# Editing a nanobody against an HTH hxlR-type protein

The target was an HTH hxlR-type domain-containing protein from an unclassified Phenylobacterium.

Target sequence: MRWGDLAADDCPIARVQSVIGDRWTALILRDALRGVTRFDGFHARLACSRMMVSKRLAHLVECGVLEQRPYQFNPVRYDYLPTERGRALGPILKMMAQWGEAWMPKASQA

Starting nanobody, numbered sequentially along the chain: QVQLVETGGGLVQAGGSLRLSCAASGNIAGMDSMGWYRQAPGKQRELVAAILKDGSTGYADSVQGRFTISRDNAKNAVYLQMNSLTPEDTAVYFCNAYRRYEDYGIYYANYWGQGTQVTVSS

The two are predicted to dock like this:
Amino acid sequence: MRWGDLAADDCPIARVQSVIGDRWTALILRDALRGVTRFDGFHARLACSRMMVSKRLAHLVECGVLEQRPYQFNPVRYDYLPTERGRALGPILKMMAQWGEAWMPKASQA
Amino acid sequence: QVQLVETGGGLVQAGGSLRLSCAASGNIAGMDSMGWYRQAPGKQRELVAAILKDGSTGYADSVQGRFTISRDNAKNAVYLQMNSLTPEDTAVYFCNAYRRYEDYGIYYANYWGQGTQVTVSS
Repeated sequence: MRWGDLAADDCPIARVQSVIGDRWTALILRDALRGVTRFDGFHARLACSRMMVSKRLAHLVECGVLEQRPYQFNPVRYDYLPTERGRALGPILKMMAQWGEAWMPKASQA
Repeated sequence: QVQLVETGGGLVQAGGSLRLSCAASGNIAGMDSMGWYRQAPGKQRELVAAILKDGSTGYADSVQGRFTISRDNAKNAVYLQMNSLTPEDTAVYFCNAYRRYEDYGIYYANYWGQGTQVTVSS
């Protein structure tokens, strides 16, 4: 099922899946809400390719969850900042973290 | 704290011109960027033009060659000259001021004005 198909679903949870429902997007948003703004900052925190980070940042901008602020021209480079819509996803991420801590505790490292 | 107030919006015929002004209550000389964004009904807010601390400027493709951003540090203001307006330029225009305190993106200030309506009639 494609992103666009979920965005038009009758179920509001499915519509939210169109925004954050893949392996990486919610983690990028988590880091943006913690103050990361630059591509290299996002990429350094994730075990995914530069192309994947680029696509997920573009997706979040397209969804109105992040907004770009140019910090350089020629070539253009952006900081990525959460919008009001993006910050409204913060409580959802907090609940995901609470569930993960309760039901998927991190194993001790030997 | 920086407060931003936009003025200069209004109704104009297609092909006409408007000049938007953004007056700041705080010192804007330290901002890393000042810019104009716009939001049409049902659309996301989009970058129109930005001017960086070093004076370099950038524009959205849809306004390149028609709009000019400038800043006047003595007047603590930023301007957007909009020429050759079309109905597709109709939107609320917002002034933005952005300063980044650290290169890692942990601390920043991001200020918005309340917006000024621009309506371009055919």

Every structure and effect on binding reported here came from computation, not experiment.

## Candidate 1

The binder's CDR2 received tryptophan in place of Thr57 and proline in place of Gly58. Both original residues only grazed target Phe73. So edited, the binder was predicted to bind far less strongly than the starting design, which remained the running best. No reliable bound arrangement emerged. Added bulk or proline's backbone constraint may have been responsible.

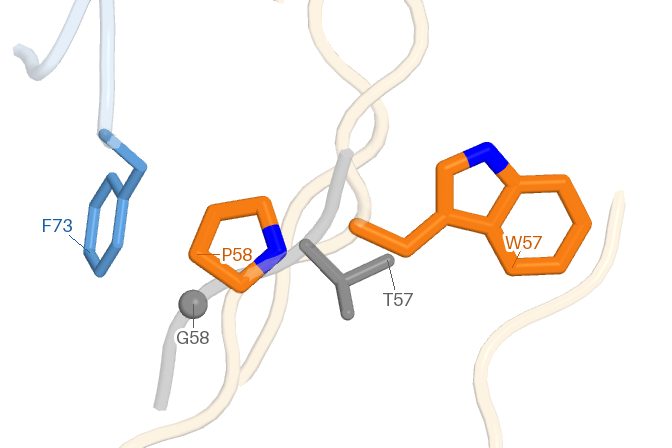
Binder positions 57 and 58 with tryptophan and proline near target Phe73, with old side chains gray, new ones orange and target residues blue. Only one of the repeated predictions is pictured each time, with dashes for its possible hydrogen bonds; the text counts only contacts that most of the models share.

## Candidate 2

The binder took methionine in place of Leu52, alanine in place of Thr57, phenylalanine in place of Tyr98 and tryptophan in place of Tyr104. In CDR2, Leu52 lay against target Tyr71, Gln72 and Phe73, and Thr57 brushed Phe73. In CDR3, Tyr98 packed against target Arg69, Asp79 and Leu81 and hydrogen-bonded to Asp79, while Tyr104 skimmed target Gly35 and Val36.

All told, the variant bound more weakly in the model and was dropped. Met52 lost target Gln72, Phe98 lost target Asp79, and Trp104 found no lasting partner. Packing against target Arg69 and Arg38 also thinned elsewhere. The missing tyrosine hydroxyl was a plausible cause, though not isolated.

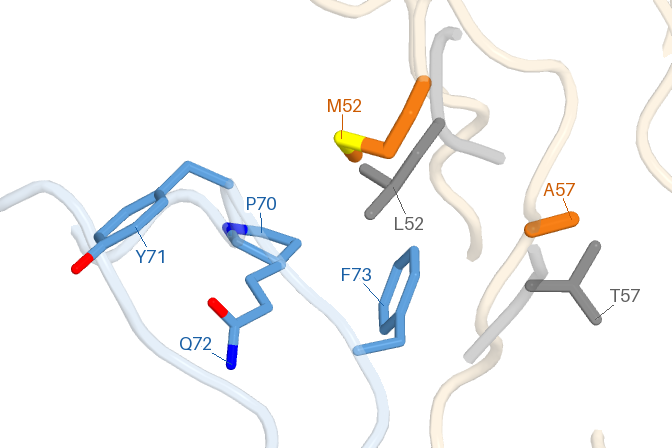
Methionine at binder position 52 and alanine at 57, with target Pro70, Tyr71, Gln72 and Phe73.

## Candidate 3

The edits were leucine in place of Ala50, a CDR2 residue just reaching target Pro70 and Phe73, and arginine in place of Tyr98, the binder's partner for target Arg69, Asp79 and Leu81. For this binder, the pair greatly hindered predicted binding and was discarded. The model could not place the variant with confidence. Arginine may have been repelled by target Arg69, or leucine may have crowded its site.

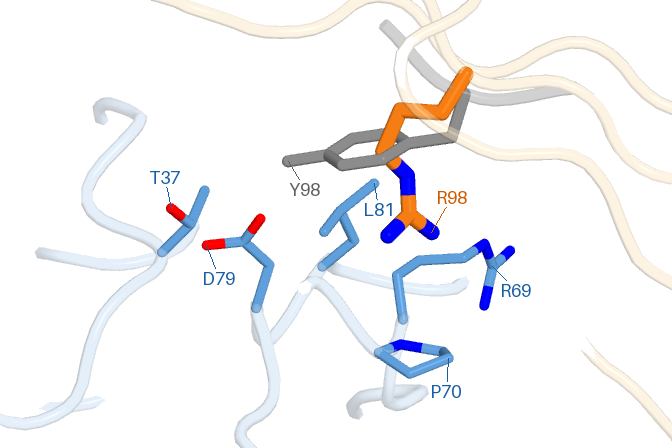
Arginine at binder position 98, laid onto the earlier design's pose, with target Thr37, Arg69, Pro70, Asp79 and Leu81.

## Candidate 4

CDR3 received alanine in place of Arg100 and threonine in place of Gly105. Arg100 hydrogen-bonded to target Thr37, formed a salt bridge with target Asp79 and lay against target Arg38 despite their like charges. Gly105 grazed target Gly35.

In silico, affinity declined relative to the running best, which stood. Ala100 hardly reached the target, while Thr105 made a backbone-to-backbone hydrogen bond with target Thr37 and packed against Arg38. These gains apparently did not replace the arginine's polar bonds.

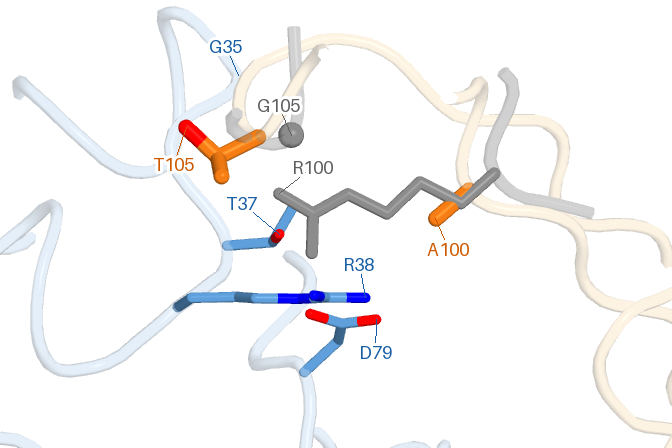
Alanine at binder position 100 and threonine at 105, with target Gly35, Thr37, Arg38 and Asp79.

## Candidate 5

The only edit was glycine in place of Asp103, a CDR3 residue in marginal contact with target Arg38. Predicted affinity improved, and this candidate became the running best. Gly103 had no stable target contact, and the binder's framework Gln44 lost its hydrogen bond to the backbone of target Glu62. The contacts did not explain the gain, although glycine may have let the loop settle more easily.

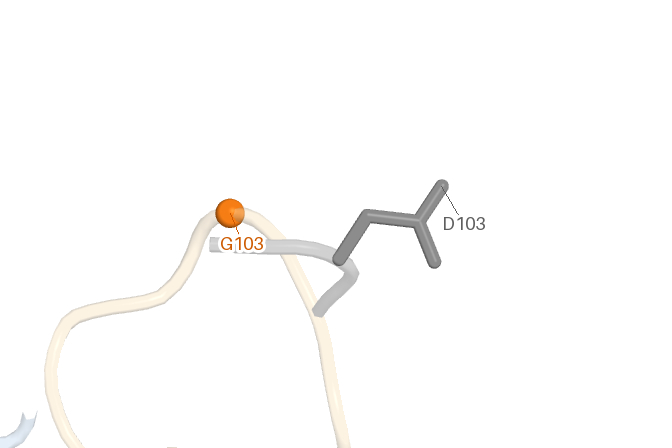
Glycine in place of binder Asp103, with the old binder laid onto the new pose and no target residue near enough to draw.

## Candidate 6

CDR3 took serine in place of Arg100, lysine in place of Tyr107, arginine in place of Tyr108 and valine in place of Asn110. Arg100 bonded to target Thr37 and Asp79, and Tyr107 had no regular partner. Tyr108 rested on target Thr37 and Leu81, while Asn110 hydrogen-bonded to target Arg69 and packed against Leu81.

The computed result read as a loss in affinity, so the edits were dropped. Ser100 hydrogen-bonded to target Arg38 and Asp79, Lys107 stayed unengaged, and Arg108 kept only target Leu81. Val110 made just glancing contact, and binder Asn96 let go of target Arg69. Stripping polar partners from that arginine probably contributed.

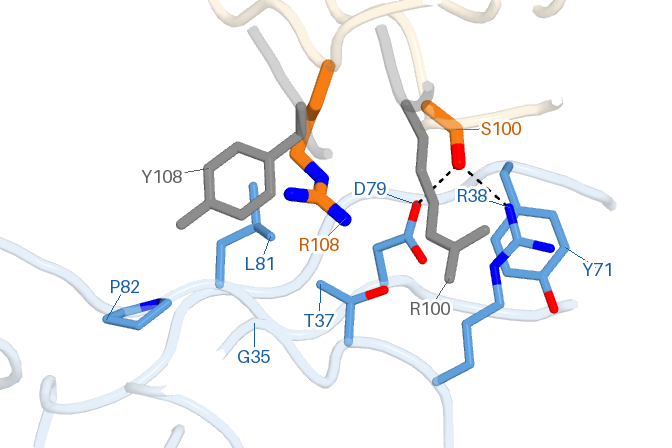
Serine at binder position 100 and arginine at 108, with target residues including Thr37, Arg38, Asp79 and Leu81.

## Candidate 7

This candidate carried arginine in place of Gly58, at the edge of target Phe73, and alanine in place of Arg100, the binder's link to target Thr37 and Asp79. With these edits, the binder was expected to bind much less strongly, and the running best stood. No convincing complex formed. Ala100 had been less damaging in candidate 4, and candidate 1 had also replaced Gly58, so suspicion fell on that glycine's loss without proof.

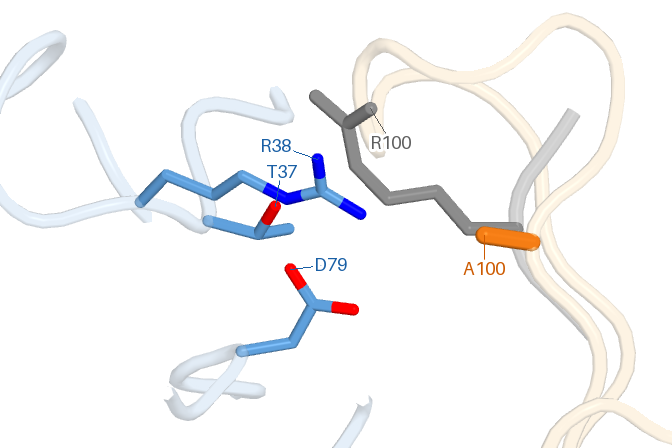
Alanine in place of binder Arg100, with target Thr37, Arg38 and Asp79.

## Candidate 8

The binder received threonine in place of Ser33 in CDR1 and proline in place of Tyr107 in CDR3. Ser33 lightly touched target Pro70, and Tyr107 made no persistent contact. All told, the variant was predicted to bind more strongly, and both edits were carried forward.

Thr33 packed against target Pro70 and hydrogen-bonded to its backbone, while Pro107 settled against target Gly35. In the framework, Gln44 regained its bond to target Glu62, and Trp112 picked up target Glu67. Threonine's extra methyl group and proline's compact ring plausibly improved the fit.

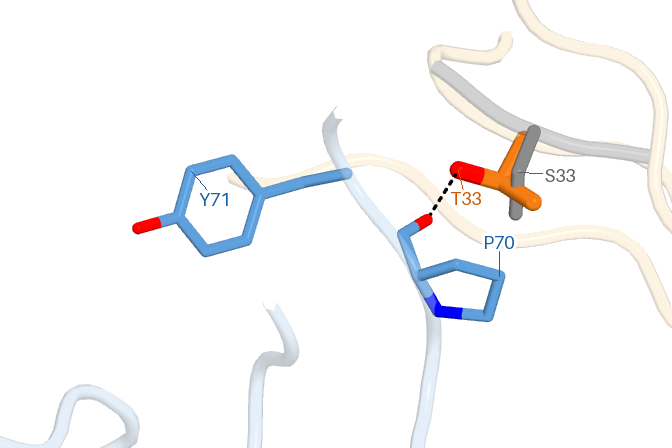
Threonine in place of binder Ser33, with target Pro70 and Tyr71.

## Candidate 9

The single edit was asparagine in place of Arg100, which engaged target Thr37, Arg38 and Asp79. For this binder, it hindered modelled binding and was not kept. Asn100 hydrogen-bonded to target Thr37 and Asp79 but gave up the salt bridge and the packing against target Arg38. In this setting, those seemed worth more than relief from the neighbouring positive charge.

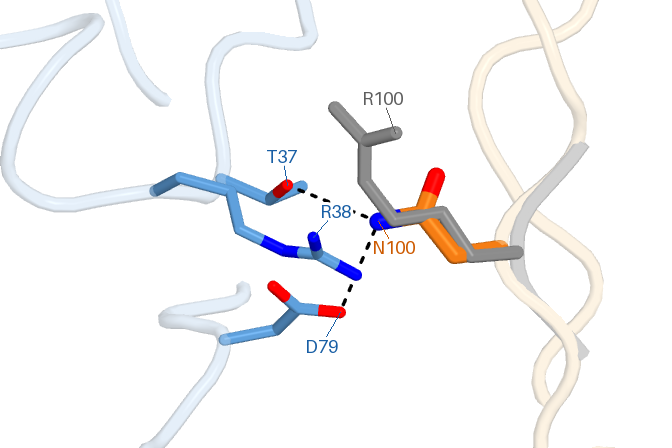
Asparagine in place of binder Arg100, with target Thr37, Arg38 and Asp79.

## Candidate 10

The edits were asparagine in place of Ser56, a CDR2 residue grazing target Phe73, and tyrosine in place of Pro107, which lay on target Gly35. Computed affinity fell below that of the running best, so neither was retained. Asn56 remained peripheral, and the restored Tyr107 again found no lasting partner. Losing the proline's contact was the more visible explanation.

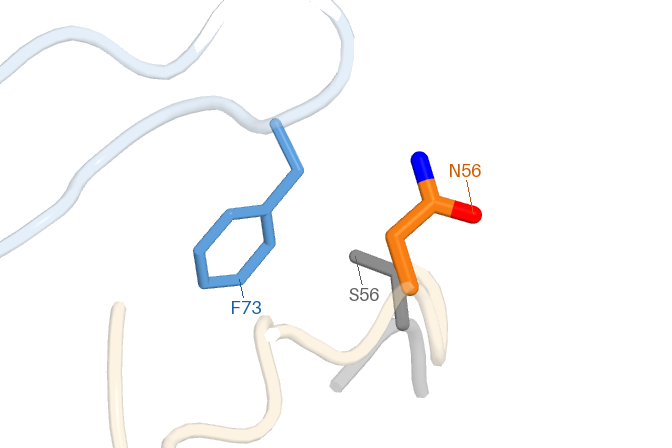
Asparagine in place of binder Ser56, with target Phe73.

## Candidate 11

The binder took threonine in place of Ser56, beside target Phe73, and lysine in place of Tyr98, which spanned target Arg69, Asp79 and Leu81. Predicted affinity was severely compromised, and the candidate was set aside. It had no dependable bound structure. As in candidate 3, a flexible positive side chain had replaced the ring next to target Arg69, a likely but unisolated cause.

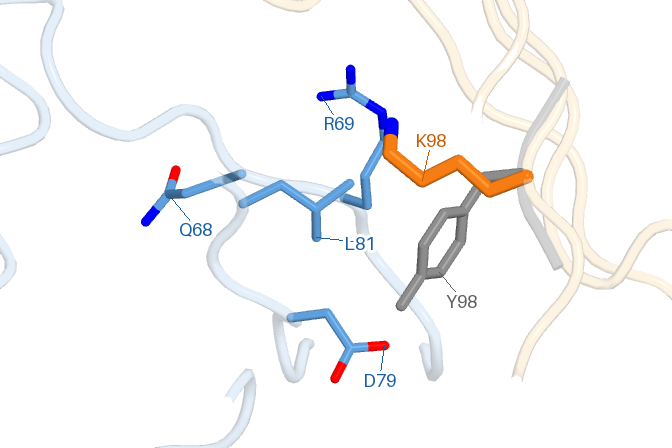
Lysine at binder position 98, laid onto the earlier design's pose, with target Gln68, Arg69, Asp79 and Leu81.

## Candidate 12

Here the sole edit was leucine in place of Tyr98, whose ring met target Arg69 and Leu81 and which hydrogen-bonded to target Asp79. The prediction pointed to a large loss in affinity, and tyrosine stayed.

Leu98 still packed against target Arg69 and Leu81 but no longer reached Asp79. Binder Tyr37 lost its hydrogen bonds to target Arg69 and the Gln68 backbone, and binder Asn110 lost its bond to Arg69. Hydrophobic contact alone seemed insufficient, and the tyrosine probably helped organize the surrounding polar network.

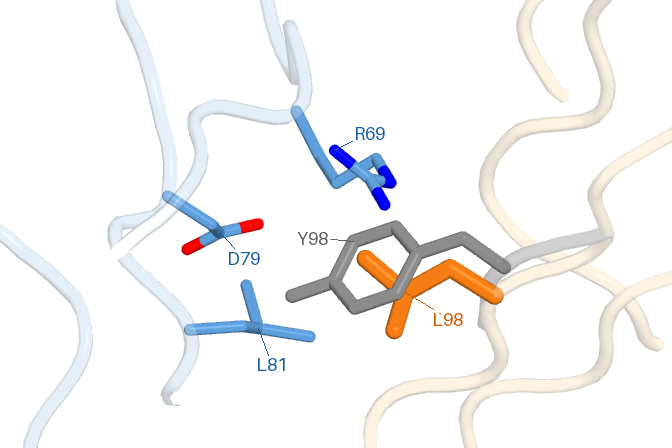
Leucine in place of binder Tyr98, with target Arg69, Asp79 and Leu81.

## Candidate 13

CDR3 received glutamate in place of Pro107, the residue resting on target Gly35. So edited, the binder was predicted to bind less strongly, and proline was retained. Glu107 did not hold onto the target, although binder Ile106 took up contact with Gly35. Since that substitute did not suffice, proline may have shaped the loop as well as touching the target.

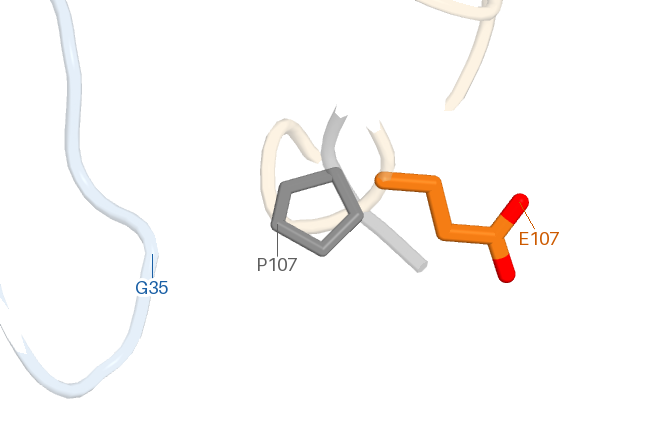
Glutamate in place of binder Pro107, with target Gly35.

## Candidate 14

The edits were tyrosine in place of Ser56, at the margin of target Phe73, and aspartate in place of Asn96, a CDR3 residue that packed against and hydrogen-bonded to target Arg69. All told, modelled binding was weaker, leaving the running best unchanged.

Asp96 formed a salt bridge with target Arg69 but lost the packing, Tyr56 remained marginal, and binder Trp112 lost target Glu67. The cost of shielding a new charge from water may have outweighed the bridge, though Tyr56 could equally have been responsible.

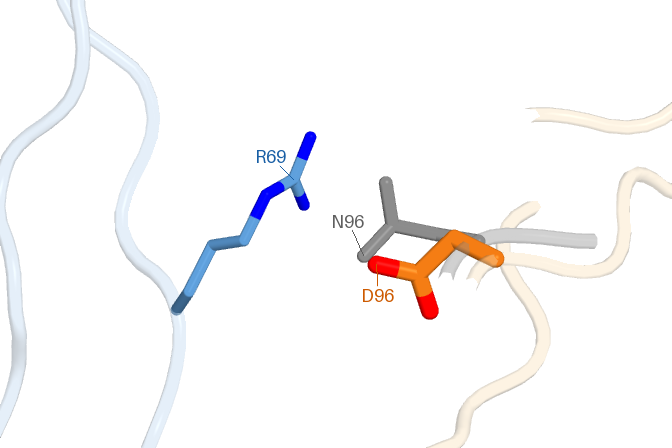
Aspartate in place of binder Asn96, with target Arg69.

## Candidate 15

The binder took aspartate in place of Ser56, near target Phe73, and tryptophan in place of Tyr98, the hydrogen-bond partner of target Asp79. For this binder, the pair sharply hindered predicted binding and was discarded. Trp98 packed against target Arg69, Asp79 and Leu81 but made no hydrogen bond, while Asp56 stayed at the fringe. A larger ring apparently could not stand in for tyrosine, although Asp56 may have shared the blame.

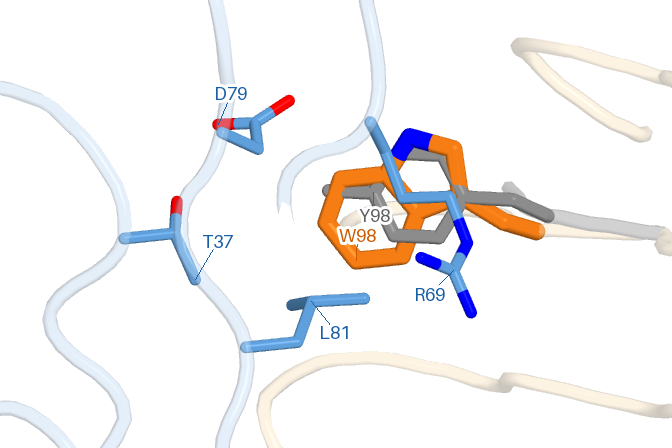
Tryptophan in place of binder Tyr98, with target Thr37, Arg69, Asp79 and Leu81.

## Candidate 16

CDR2 received tyrosine in place of Ser56 and methionine in place of Thr57, both of which skirted target Phe73. In silico, affinity declined relative to the running best, and the edits were dropped. Neither larger side chain gained a firmer hold. Binder Ala50 now packed against target Phe73, but framework Arg45 came close to the like-charged target Arg69. That repulsion may have contributed, though the contacts gave no clear explanation.

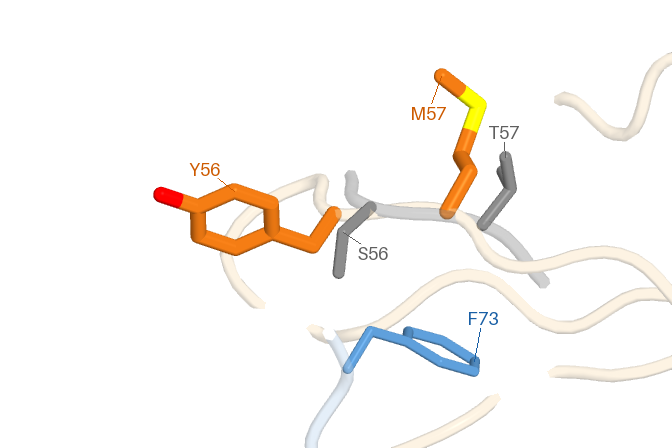
Tyrosine at binder position 56 and methionine at 57, with target Phe73.

## Candidate 17

The one edit was valine in place of Tyr108, the CDR3 residue covering target Thr37 and Leu81. Computed affinity was compromised, so tyrosine stayed. Val108 reached only target Leu81, and binder Pro107 came away from target Gly35. The broad ring probably spanned this patch and steadied its neighbour in a way valine could not.

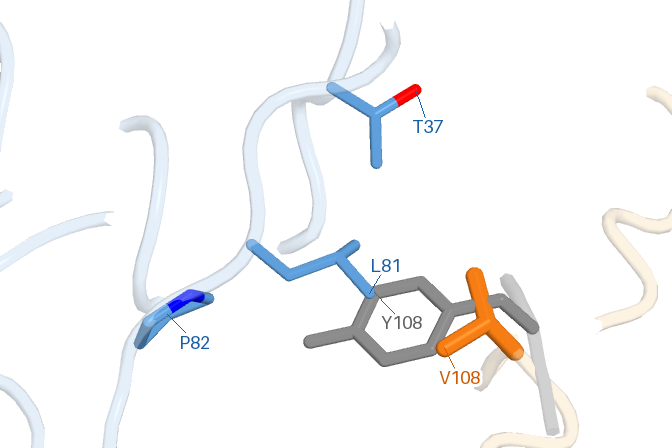
Valine in place of binder Tyr108, with target Thr37, Leu81 and Pro82.

## Candidate 18

CDR3 took lysine in place of Arg99, asparagine in place of Arg100, lysine in place of Ile106 and aspartate in place of Asn110. Arg99 and Ile106 had no consistent target contact. Arg100 engaged target Thr37, Arg38 and Asp79, and Asn110 hydrogen-bonded to target Arg69 and lay against Leu81. The prediction read as a gain in affinity, and this became the running best.

Asp110 formed a salt bridge with target Arg69 while keeping Leu81, Asn100 hydrogen-bonded to target Thr37 and Asp79, and neither lysine engaged the target. Binder Ala50 gained packing against target Phe73. Around target Arg69, binder Tyr37 lost contact, Asn96 lost its hydrogen bond and Arg45 drew close. Because Asn100 alone had been unfavorable, the new salt bridge was an appealing explanation, but no candidate isolated it.

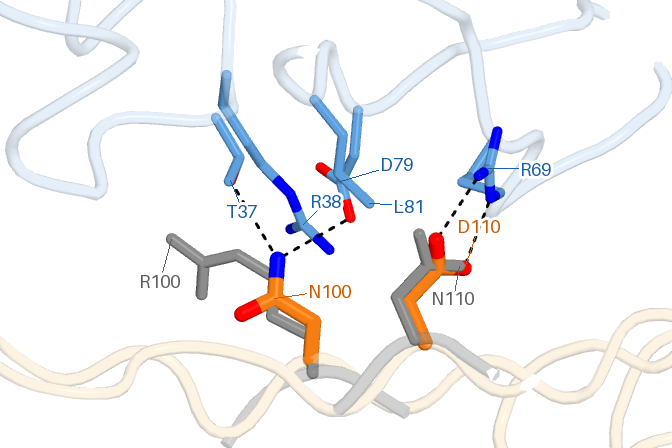
Asparagine at binder position 100 and aspartate at 110, with target Thr37, Arg38, Arg69, Asp79 and Leu81.

## The best design and what the predictions favored

Candidate 18 was the overall best, combining its own edits with Gly103, Thr33 and Pro107. Its predicted binding was far better than the starting design's, and its interface was modelled with confidence.

Final sequence: QVQLVETGGGLVQAGGSLRLSCAASGNIAGMDTMGWYRQAPGKQRELVAAILKDGSTGYADSVQGRFTISRDNAKNAVYLQMNSLTPEDTAVYFCNAYKNYEGYGKPYADYWGQGTQVTVSS

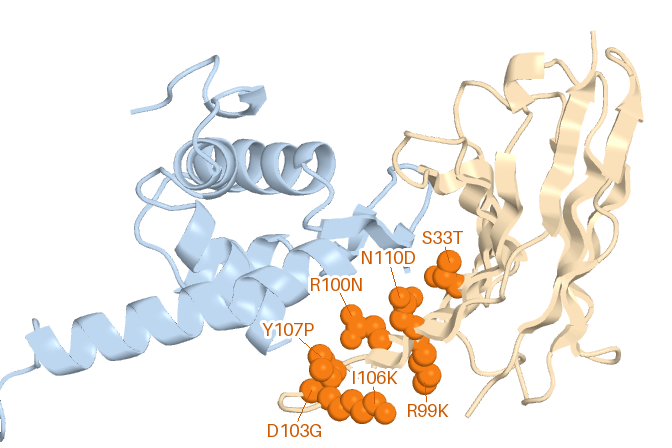
The whole final complex, with the target pale blue, the binder pale orange and side chains that differ from the start as orange spheres.

The predictions centred on target strand residues Arg69, Asp79 and Leu81. They favored tyrosine at binder position 98, combining a ring for packing with a hydroxyl for Asp79. Target Arg69 was also met by binder Trp112 and an acidic residue at 110, while framework Arg45 paired with target Glu67 and Tyr37 bonded to the target's Gln68 backbone.

At the target loop holding Gly35, Thr37 and Arg38, the predictions favored proline at binder position 107, tyrosine at 108 and a polar side chain at 100 reaching both Thr37 and Asp79. Arginine beat asparagine there in the direct comparison, and asparagine advanced only alongside other edits. Glycine was preferred to aspartate at 103, and binder Glu102 paired with target Arg38 in the final model. Along target Pro70 to Phe73, the best design used Thr33 for a backbone hydrogen bond and Leu47, Ala50 and Leu52 for nonpolar packing.

The predictions argued against replacing binder Tyr98, shrinking Tyr108 or giving up Pro107. Less certainly, since these edits always came with others, they disfavored larger residues at binder positions 56 to 58, especially in place of Gly58.